Engineer: The site has a helix-borne histidine that sits against several of the binder's aromatic rings. Which proteins are these?

The target, head completion nuclease: MSKYAQGKFQLQNPQKYVGNKTPTYRSSWEYVFMQFCDNNPNILQWASEAVHINYKNPLTGKNTIYVPDFLLTYQDAHGKPHAEVVEVKPKKETTLEGAKNVRDQAAAILNMAKWEAARIWCKAHGMTFRIVTEDMIFHQGRK

The starting nanobody: EVQLVESGGGLVQAGGSLRLSCVASGINFSRAILAWYRQPPGNERDWVATIMGRDPFYADSVKGRFTVSRDNAKNTLYLQMNSLEPEDTATYYCWDLLNDIWGQGTLVTVSS

Backbone model:
Amino acid sequence: MSKYAQGKFQLQNPQKYVGNKTPTYRSSWEYVFMQFCDNNPNILQWASEAVHINYKNPLTGKNTIYVPDFLLTYQDAHGKPHAEVVEVKPKKETTLEGAKNVRDQAAAILNMAKWEAARIWCKAHGMTFRIVTEDMIFHQGRK
Amino acid sequence: EVQLVESGGGLVQAGGSLRLSCVASGINFSRAILAWYRQPPGNERDWVATIMGRDPFYADSVKGRFTVSRDNAKNTLYLQMNSLEPEDTATYYCWDLLNDIWGQGTLVTVSS
């Protein structure tokens, strides 16, 4: 396991990966999530940085593009398939109250706009948008 | 060069059936994530169905009536439409999610 929080991910199950780009992690959380996708038999297909979502930047008023970390399909406990778009983010970066300075507050506002646009996009495409934090990745009983 | 070409649209009476085809070229079809959308006259494009690998996903408005499928040997995506209603009247498009490429569309008109 690399100690650095970036690099090209080595696929163990390349038949599950459907992205056009070699998966590249930019944090240890992304690396762990890639391992989860690659190794978990309930994850049917996955791609890194595959979805491009238009949104309006609330700080500048300009239209721009958000690229979520992952797209995946999985089977639930009853064997039913689901499709999800996933953003992997540290818990402290998911709320405005966790932001300690003006730059962090601006990032939180931007993230809220991105994630609302992603939720709308996912609904319009028969998918679910999910933000995954370190608690969700390392929670006991999680596969 | 990625290209998607829809066909099979036409005029059909309510309660009838129609099968649409989308022939793809320039993509790795077997690994593609493919969808059908429709645009009713004067309205926004609405999602109809997606197929990822072998797993289909449907909008609530078409569940039980429409079936999406793929033939990897022919690089073709299908939409079988049964029990058609006038509200299904639209231009139907296929979409390749990974390349973000749309076809030109095929018109379906469902008459009362």
């Amino acid at each position: 396991m690399s100690k650095y929080a970036q690099g090209k991910f080595q696929l163990q199950n390349p038949q599950k990966y459907v992205g056009n780009k070699t998966p590249t992690y930019r944090s240890s959380w992304e690396y762990v999530f890639m391992q989860f996708c690659d190794n978990n038999p309930n994850i049917l297909q996955w791609a890194s940085e595959a979805v491009h979502i238009n949104y309006k930047n609330p700080l500048t008023g300009k239209n721009t593009i958000y690229v979520p970390d992952f797209l995946l399909t999985y089977q639930d406990a009853h064997g039913k398939p689901h499709a999800e778009v996933v953003e992997v983010k540290p818990k402290k970066e998911t709320t405005l109250e966790g932001a300690k300075n003006v730059r962090d507050q601006a990032a939180a506002i931007l993230n809220m706009a991105k994630w609302e646009a992603a939720r709308i996009w996912c609904k319009a495409h028969g998918m679910t948008f999910r933000i995954v934090t370190e608690d969700m990745i390392f929670h006991q009983g999680r596969k | 060069e990625v290209q998607l070409v829809e066909s099979g649209g036409g005029l059909v009476q309510a309660g009838g059936s129609l099968r649409l085809s989308c022939v793809a070229s320039g993509i790795n079809f077997s690994r593609a994530i493919l969808a059908w959308y429709r645009q009713p006259p004067g309205n926004e494009r609405d999602w109809v169905a997606t197929i990822m690998g072998r797993d289909p996903f449907y909008a609530d408005s078409v569940k039980g009536r429409f079936t999406v499928s793929r033939d990897n040997a022919k690089n073709t995506l299908y939409l079988q439409m049964n029990s058609l209603e006038p509200e299904d009247t639209a231009t139907y498009y296929c979409w390749d999610l990974l390349n973000d490429i749309w076809g030109q569309g095929t018109l379906v008109t469902v008459s009362s």

Analyst: That histidine is the target's H125, met by binder Y37, W47 and W95. Numbering runs sequentially along each chain, without an antibody scheme. Every structure and change in binding here is a prediction, not a measurement. Each variant builds on the best design so far, the incumbent.

Engineer: Would the L98F variant, in CDR3, bind more weakly than the incumbent, or more strongly?

Analyst: More weakly, by prediction. Phenylalanine lies against target G19, N20 and A50, but the backbone hydrogen bond to N20 goes, as does binder D55's contact with target P81. The added packing apparently doesn't repay those losses.

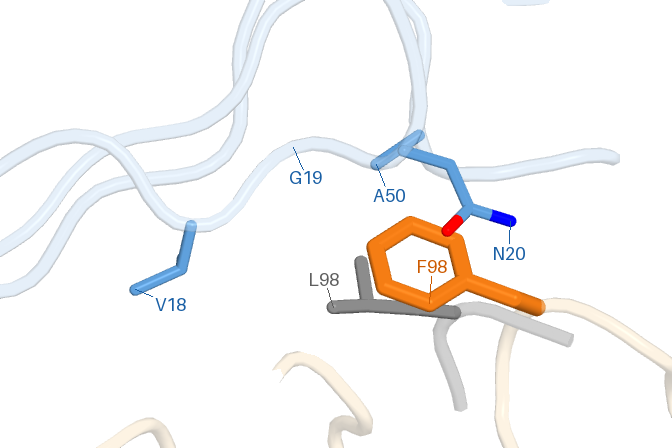
L98F near target V18, G19, N20 and A50, with the old side chain gray, the new one orange and target residues blue. Here and below, any dashes link polar atoms that lie close in one sampled model; the discussion ignores those that don't recur across predictions.

Engineer: What happens to binding with R31M, D55K and N99G, one swap in each CDR?

Analyst: Predicted binding gets far weaker. Originally, R31 hydrogen-bonds to the target's Y17 backbone, D55 touches target P81, and N99 hydrogen-bonds to target N20. The variant can't be placed reliably, and no single swap can be blamed.

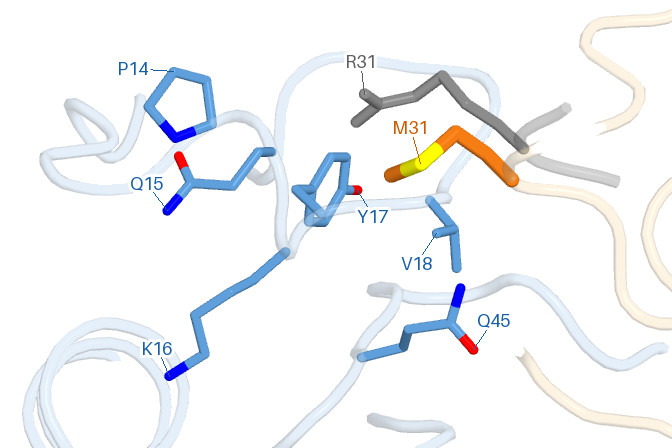
R31M near target Q15, Y17, V18 and Q45.

Engineer: Where does F57N, in CDR2, land relative to the incumbent?

Analyst: Below it in predicted binding. F57 rests on target P81 and H82, a surface that small, polar asparagine probably covers poorly, though its own placement is uncertain.

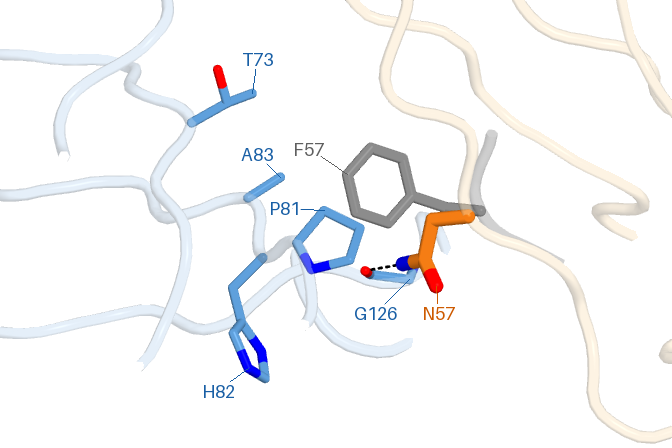
F57N near target P81, H82 and A83.

Engineer: Would R31I, in CDR1, weaken binding or strengthen it?

Analyst: It's expected to weaken it greatly. No dependable binding geometry emerges, but isoleucine's side chain cannot replace arginine's hydrogen bond to the target's Y17 backbone.

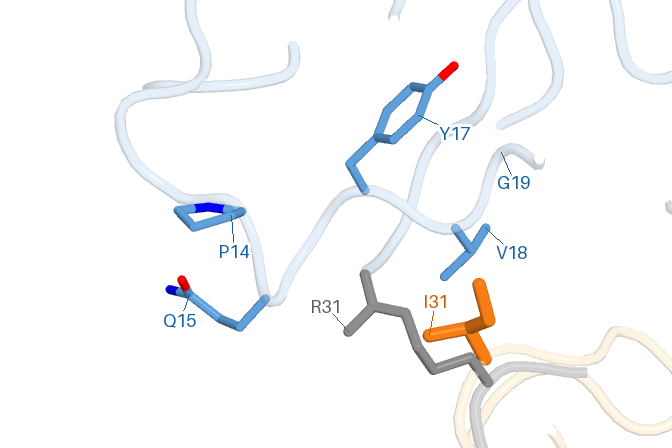
R31I near target Q15, Y17 and V18.

Engineer: What happens if we go with R31L?

Analyst: Modelled binding gets weaker, again without a trustworthy pose. Leucine's side chain also lacks a hydrogen-bond donor, which suggests that hydrophobic bulk can't stand in for arginine beside this target loop.

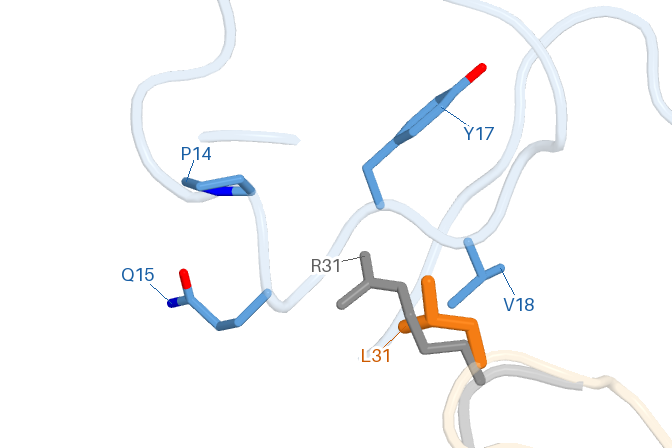
R31L near target P14, Q15, Y17 and V18.

Engineer: Where does the D55F variant, in CDR2, land?

Analyst: Above the incumbent in the predictions, so it takes over. Phenylalanine keeps the contact with target P81 and reaches L44, while binder F57 adds target A83. Those nonpolar neighbours plausibly prefer a hydrophobic side chain to a carboxylate.

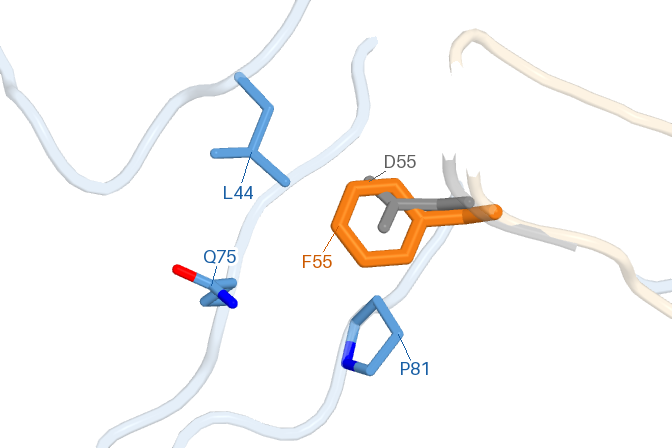
D55F near target L44, Q75 and P81.

Engineer: Would P56T, next door, bind more weakly or more strongly?

Analyst: Probably neither; the predictions are roughly equal. Neither proline nor threonine touches the target consistently, and the incumbent keeps proline.

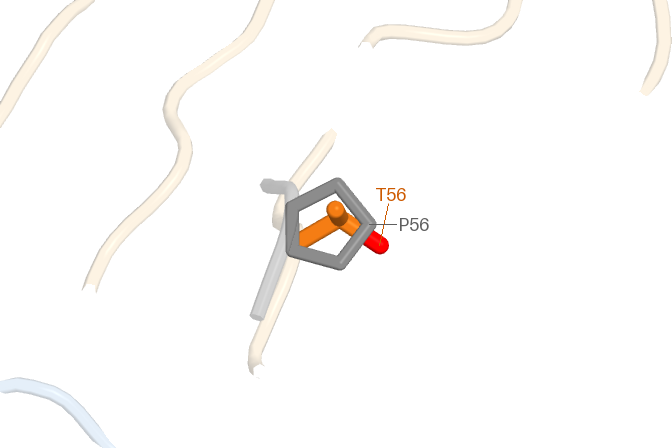
P56T, with no target residue close enough to draw.

Engineer: What does F55V do to binding?

Analyst: Nothing really, as computed, so F55 stays. Valine holds target P81 but loses L44, while binder M52 shifts from target A83 and M127 to Q45, L71 and L72. The earlier gain may therefore owe more to replacing aspartate with something nonpolar than to the ring itself.

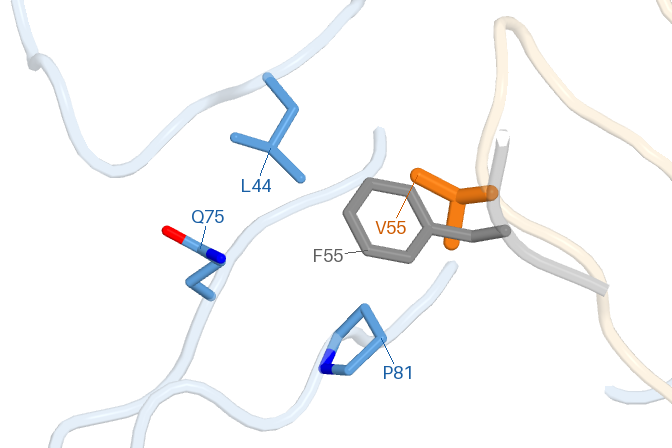
F55V near target L44, Q75 and P81.

Engineer: Where does T50R, in CDR2, fall relative to the incumbent?

Analyst: Above it, by prediction, and it's carried forward with F55. Threonine only grazes target H125, whereas arginine hydrogen-bonds to the backbone of H125 and G126 and leans on M127. Backbone carbonyls at a helix end are often free to accept hydrogen bonds, which may explain the fit. Binder M52 also trades target M127 for L71, and binder W47 loses target A124.

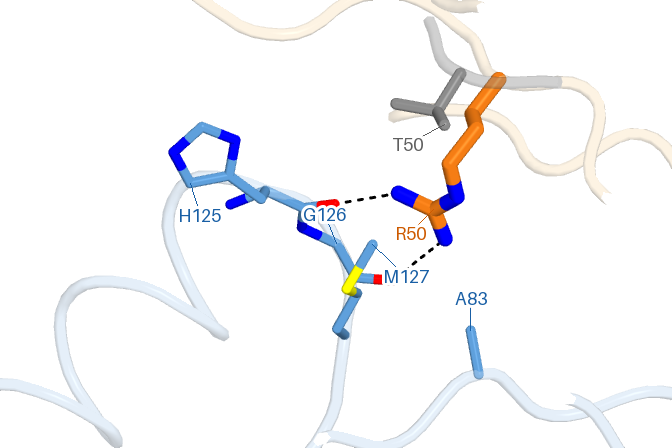
T50R near target H125, G126 and M127.

Engineer: Would the F57H variant bind more weakly or more strongly?

Analyst: More weakly, as modelled. Phenylalanine covers target P81, H82 and A83, while histidine merely brushes K80, P81 and G126, and binder M52 loses target L71. Together with the asparagine result, this suggests the position needs a large nonpolar face.

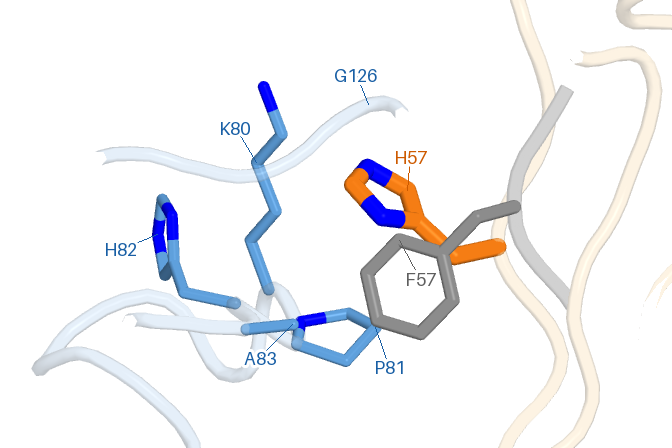
F57H near target K80, P81, H82 and A83.

Engineer: What happens with I33V, in CDR1?

Analyst: Predicted binding drops. Isoleucine only skims target V18, Q45 and L71, and valine makes no lasting contact. Binder M52 also loses target A83, and binder L97 loses target L71, so isoleucine's extra carbon may support its neighbours' packing.

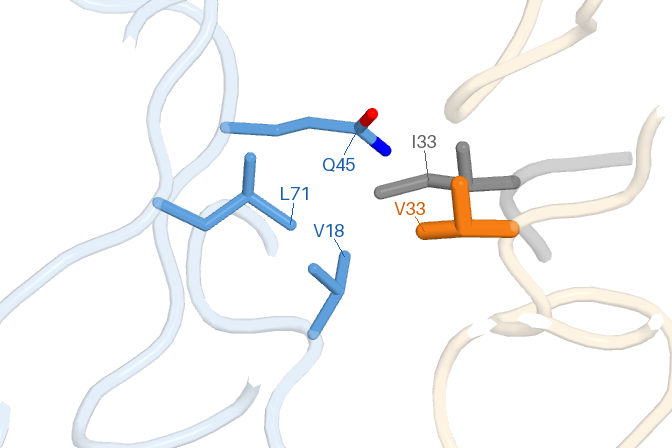
I33V near target V18, Q45 and L71.

Engineer: Where does G53Q, in CDR2, land?

Analyst: On par in the predictions, so glycine stays. Glutamine retains the backbone hydrogen bond to target Q45 and adds packing there, but binder M52 loses target L71. The changes may cancel.

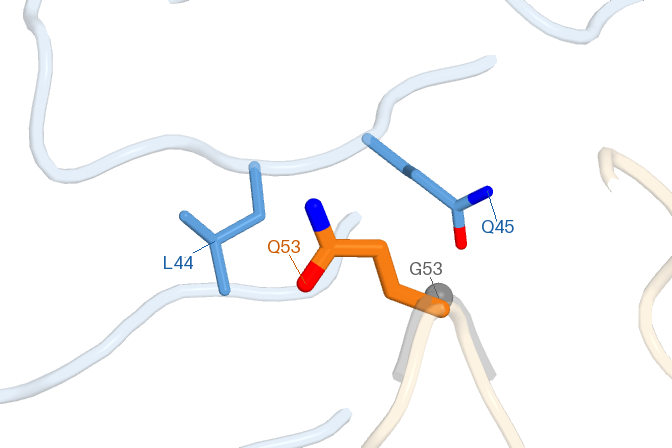
G53Q near target L44 and Q45.

Engineer: Would R50N loosen binding or tighten it?

Analyst: It's predicted to loosen it greatly. Asparagine still hydrogen-bonds to the target's H125 backbone, but the G126 bond and M127 packing disappear. It seems too short to span what arginine does.

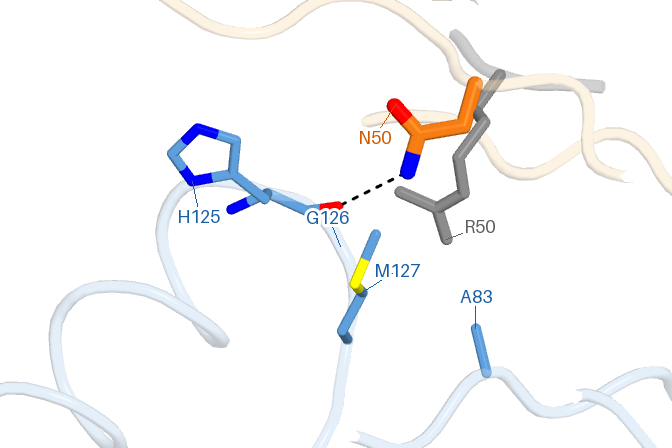
R50N near target H125, G126 and M127.

Engineer: And what happens if we go with R50Y?

Analyst: Computed binding gets far weaker. Tyrosine sits against target A83 and M127 and hydrogen-bonds to the G126 backbone, but gives up the H125 bond. Binder L97 and L98 also lose target L71 and V18, respectively. Bulk apparently can't replace arginine's flexible reach and charged, hydrogen-bonding tip.

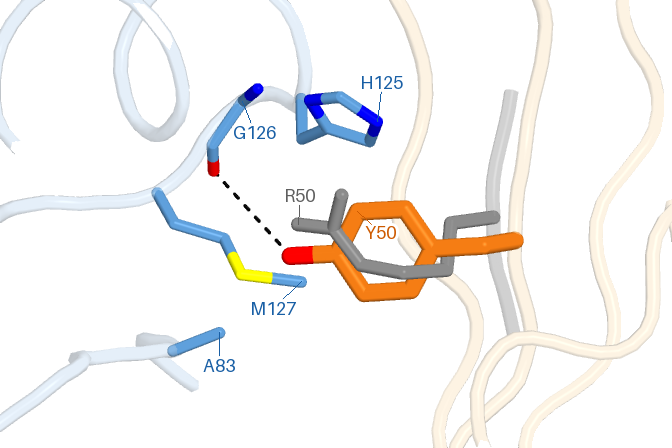
R50Y near target A83, H125, G126 and M127.

Engineer: Where does a variant with R50T and M52F in CDR2, plus L98F, land?

Analyst: Far below the incumbent, as modelled. Threonine gives up arginine's backbone bonds and hardly reaches target H125. F52 keeps target L71 and T73 but loses L72 and A83, and F98 again exchanges its bond to target N20 for packing. Binder N99 loses its N20 bond too. Reversing T50R and repeating L98F probably both hurt, while M52F's share is unknown.

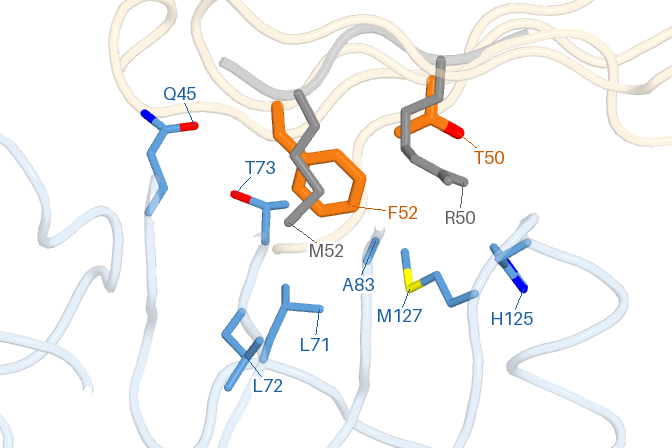
M52F and R50T near target L71, T73, A83 and H125.

Engineer: Would R31E, I33P and F55V together bind more weakly or more strongly?

Analyst: Far more weakly, by prediction. Position 31 leaves target Q15 and V18 to hydrogen-bond with Q45, P33 only grazes target V18, and V55 keeps target P81 while losing L44 and Q75. F55V alone is neutral in an earlier incumbent, so suspicion falls on the CDR1 swaps, though neither is isolated.

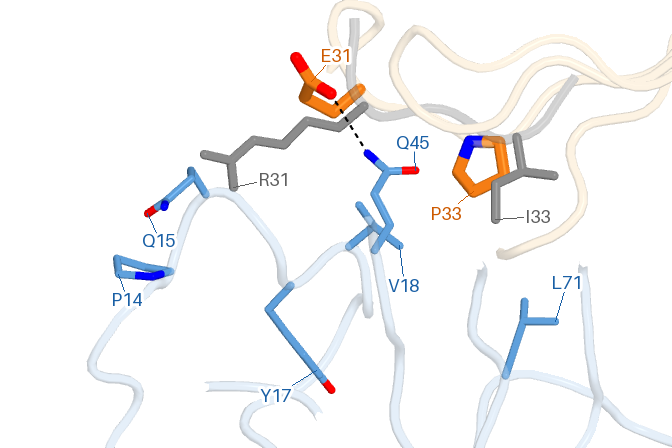
R31E and I33P near target Q15, V18, Q45 and L71.

Engineer: What happens to binding with M52W, P56T and L98M?

Analyst: It's predicted to improve, and all three are kept. Tryptophan preserves methionine's contacts with target L71, L72, T73 and A83, and adds packing and a hydrogen bond at Q45. M98 trades target V18 for G19, A47 and A50 while keeping the backbone bond to N20 that phenylalanine loses. T56 just brushes target P81.

Elsewhere, binder R31 gains a bond to the target's Q15 backbone, and binder R54 and F55 reach target L44 and T73, respectively, although binder G53 and N99 lose their hydrogen bonds. W52 and M98 look like plausible contributors, but the credit belongs to the combination.

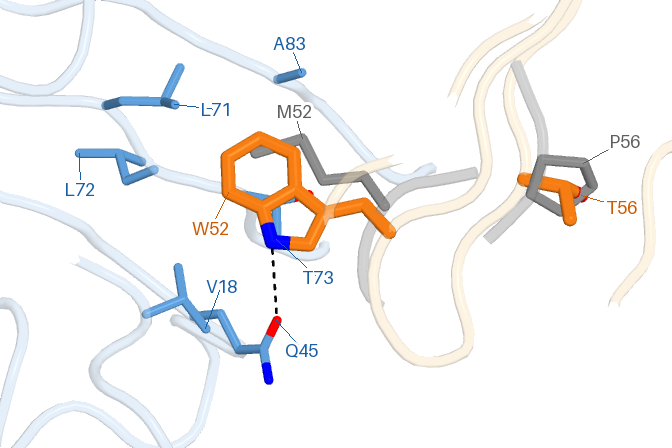
M52W and P56T, with target Q45, L71, L72, T73 and A83.

Engineer: Which design is best overall?

Analyst: That one, carrying T50R, M52W, D55F, P56T and L98M. Its predicted binding is far better than the starting design's, and its interface is modelled with confidence.

Its sequence: EVQLVESGGGLVQAGGSLRLSCVASGINFSRAILAWYRQPPGNERDWVARIWGRFTFYADSVKGRFTVSRDNAKNTLYLQMNSLEPEDTATYYCWDLMNDIWGQGTLVTVSS

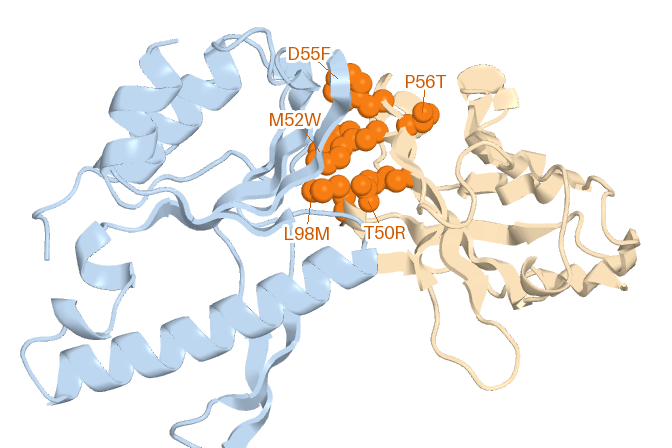
The whole final complex, with the target pale blue, the binder pale orange and side chains that differ from the start as orange spheres.

Engineer: So what does this target want from a binder?

Analyst: The predictions favor arginines that bond to the target's backbone: binder R31 at Q15 and Y17, and binder R50 at H125 and G126. Over the target's strands they favor hydrophobic cover, with a nonpolar residue at binder position 55, phenylalanine at 57, isoleucine in support at 33 and, within the final combination, tryptophan at 52. Binder position 98 suits leucine or methionine, which preserve the backbone bond to target N20. Binder Y37, W47 and W95 surround target H125, though no swap tests them.

They disfavor replacing either arginine, putting a polar residue at 57, trimming 33, leaving aspartate at 55, or placing phenylalanine at 98, where extra packing comes at the cost of a hydrogen bond.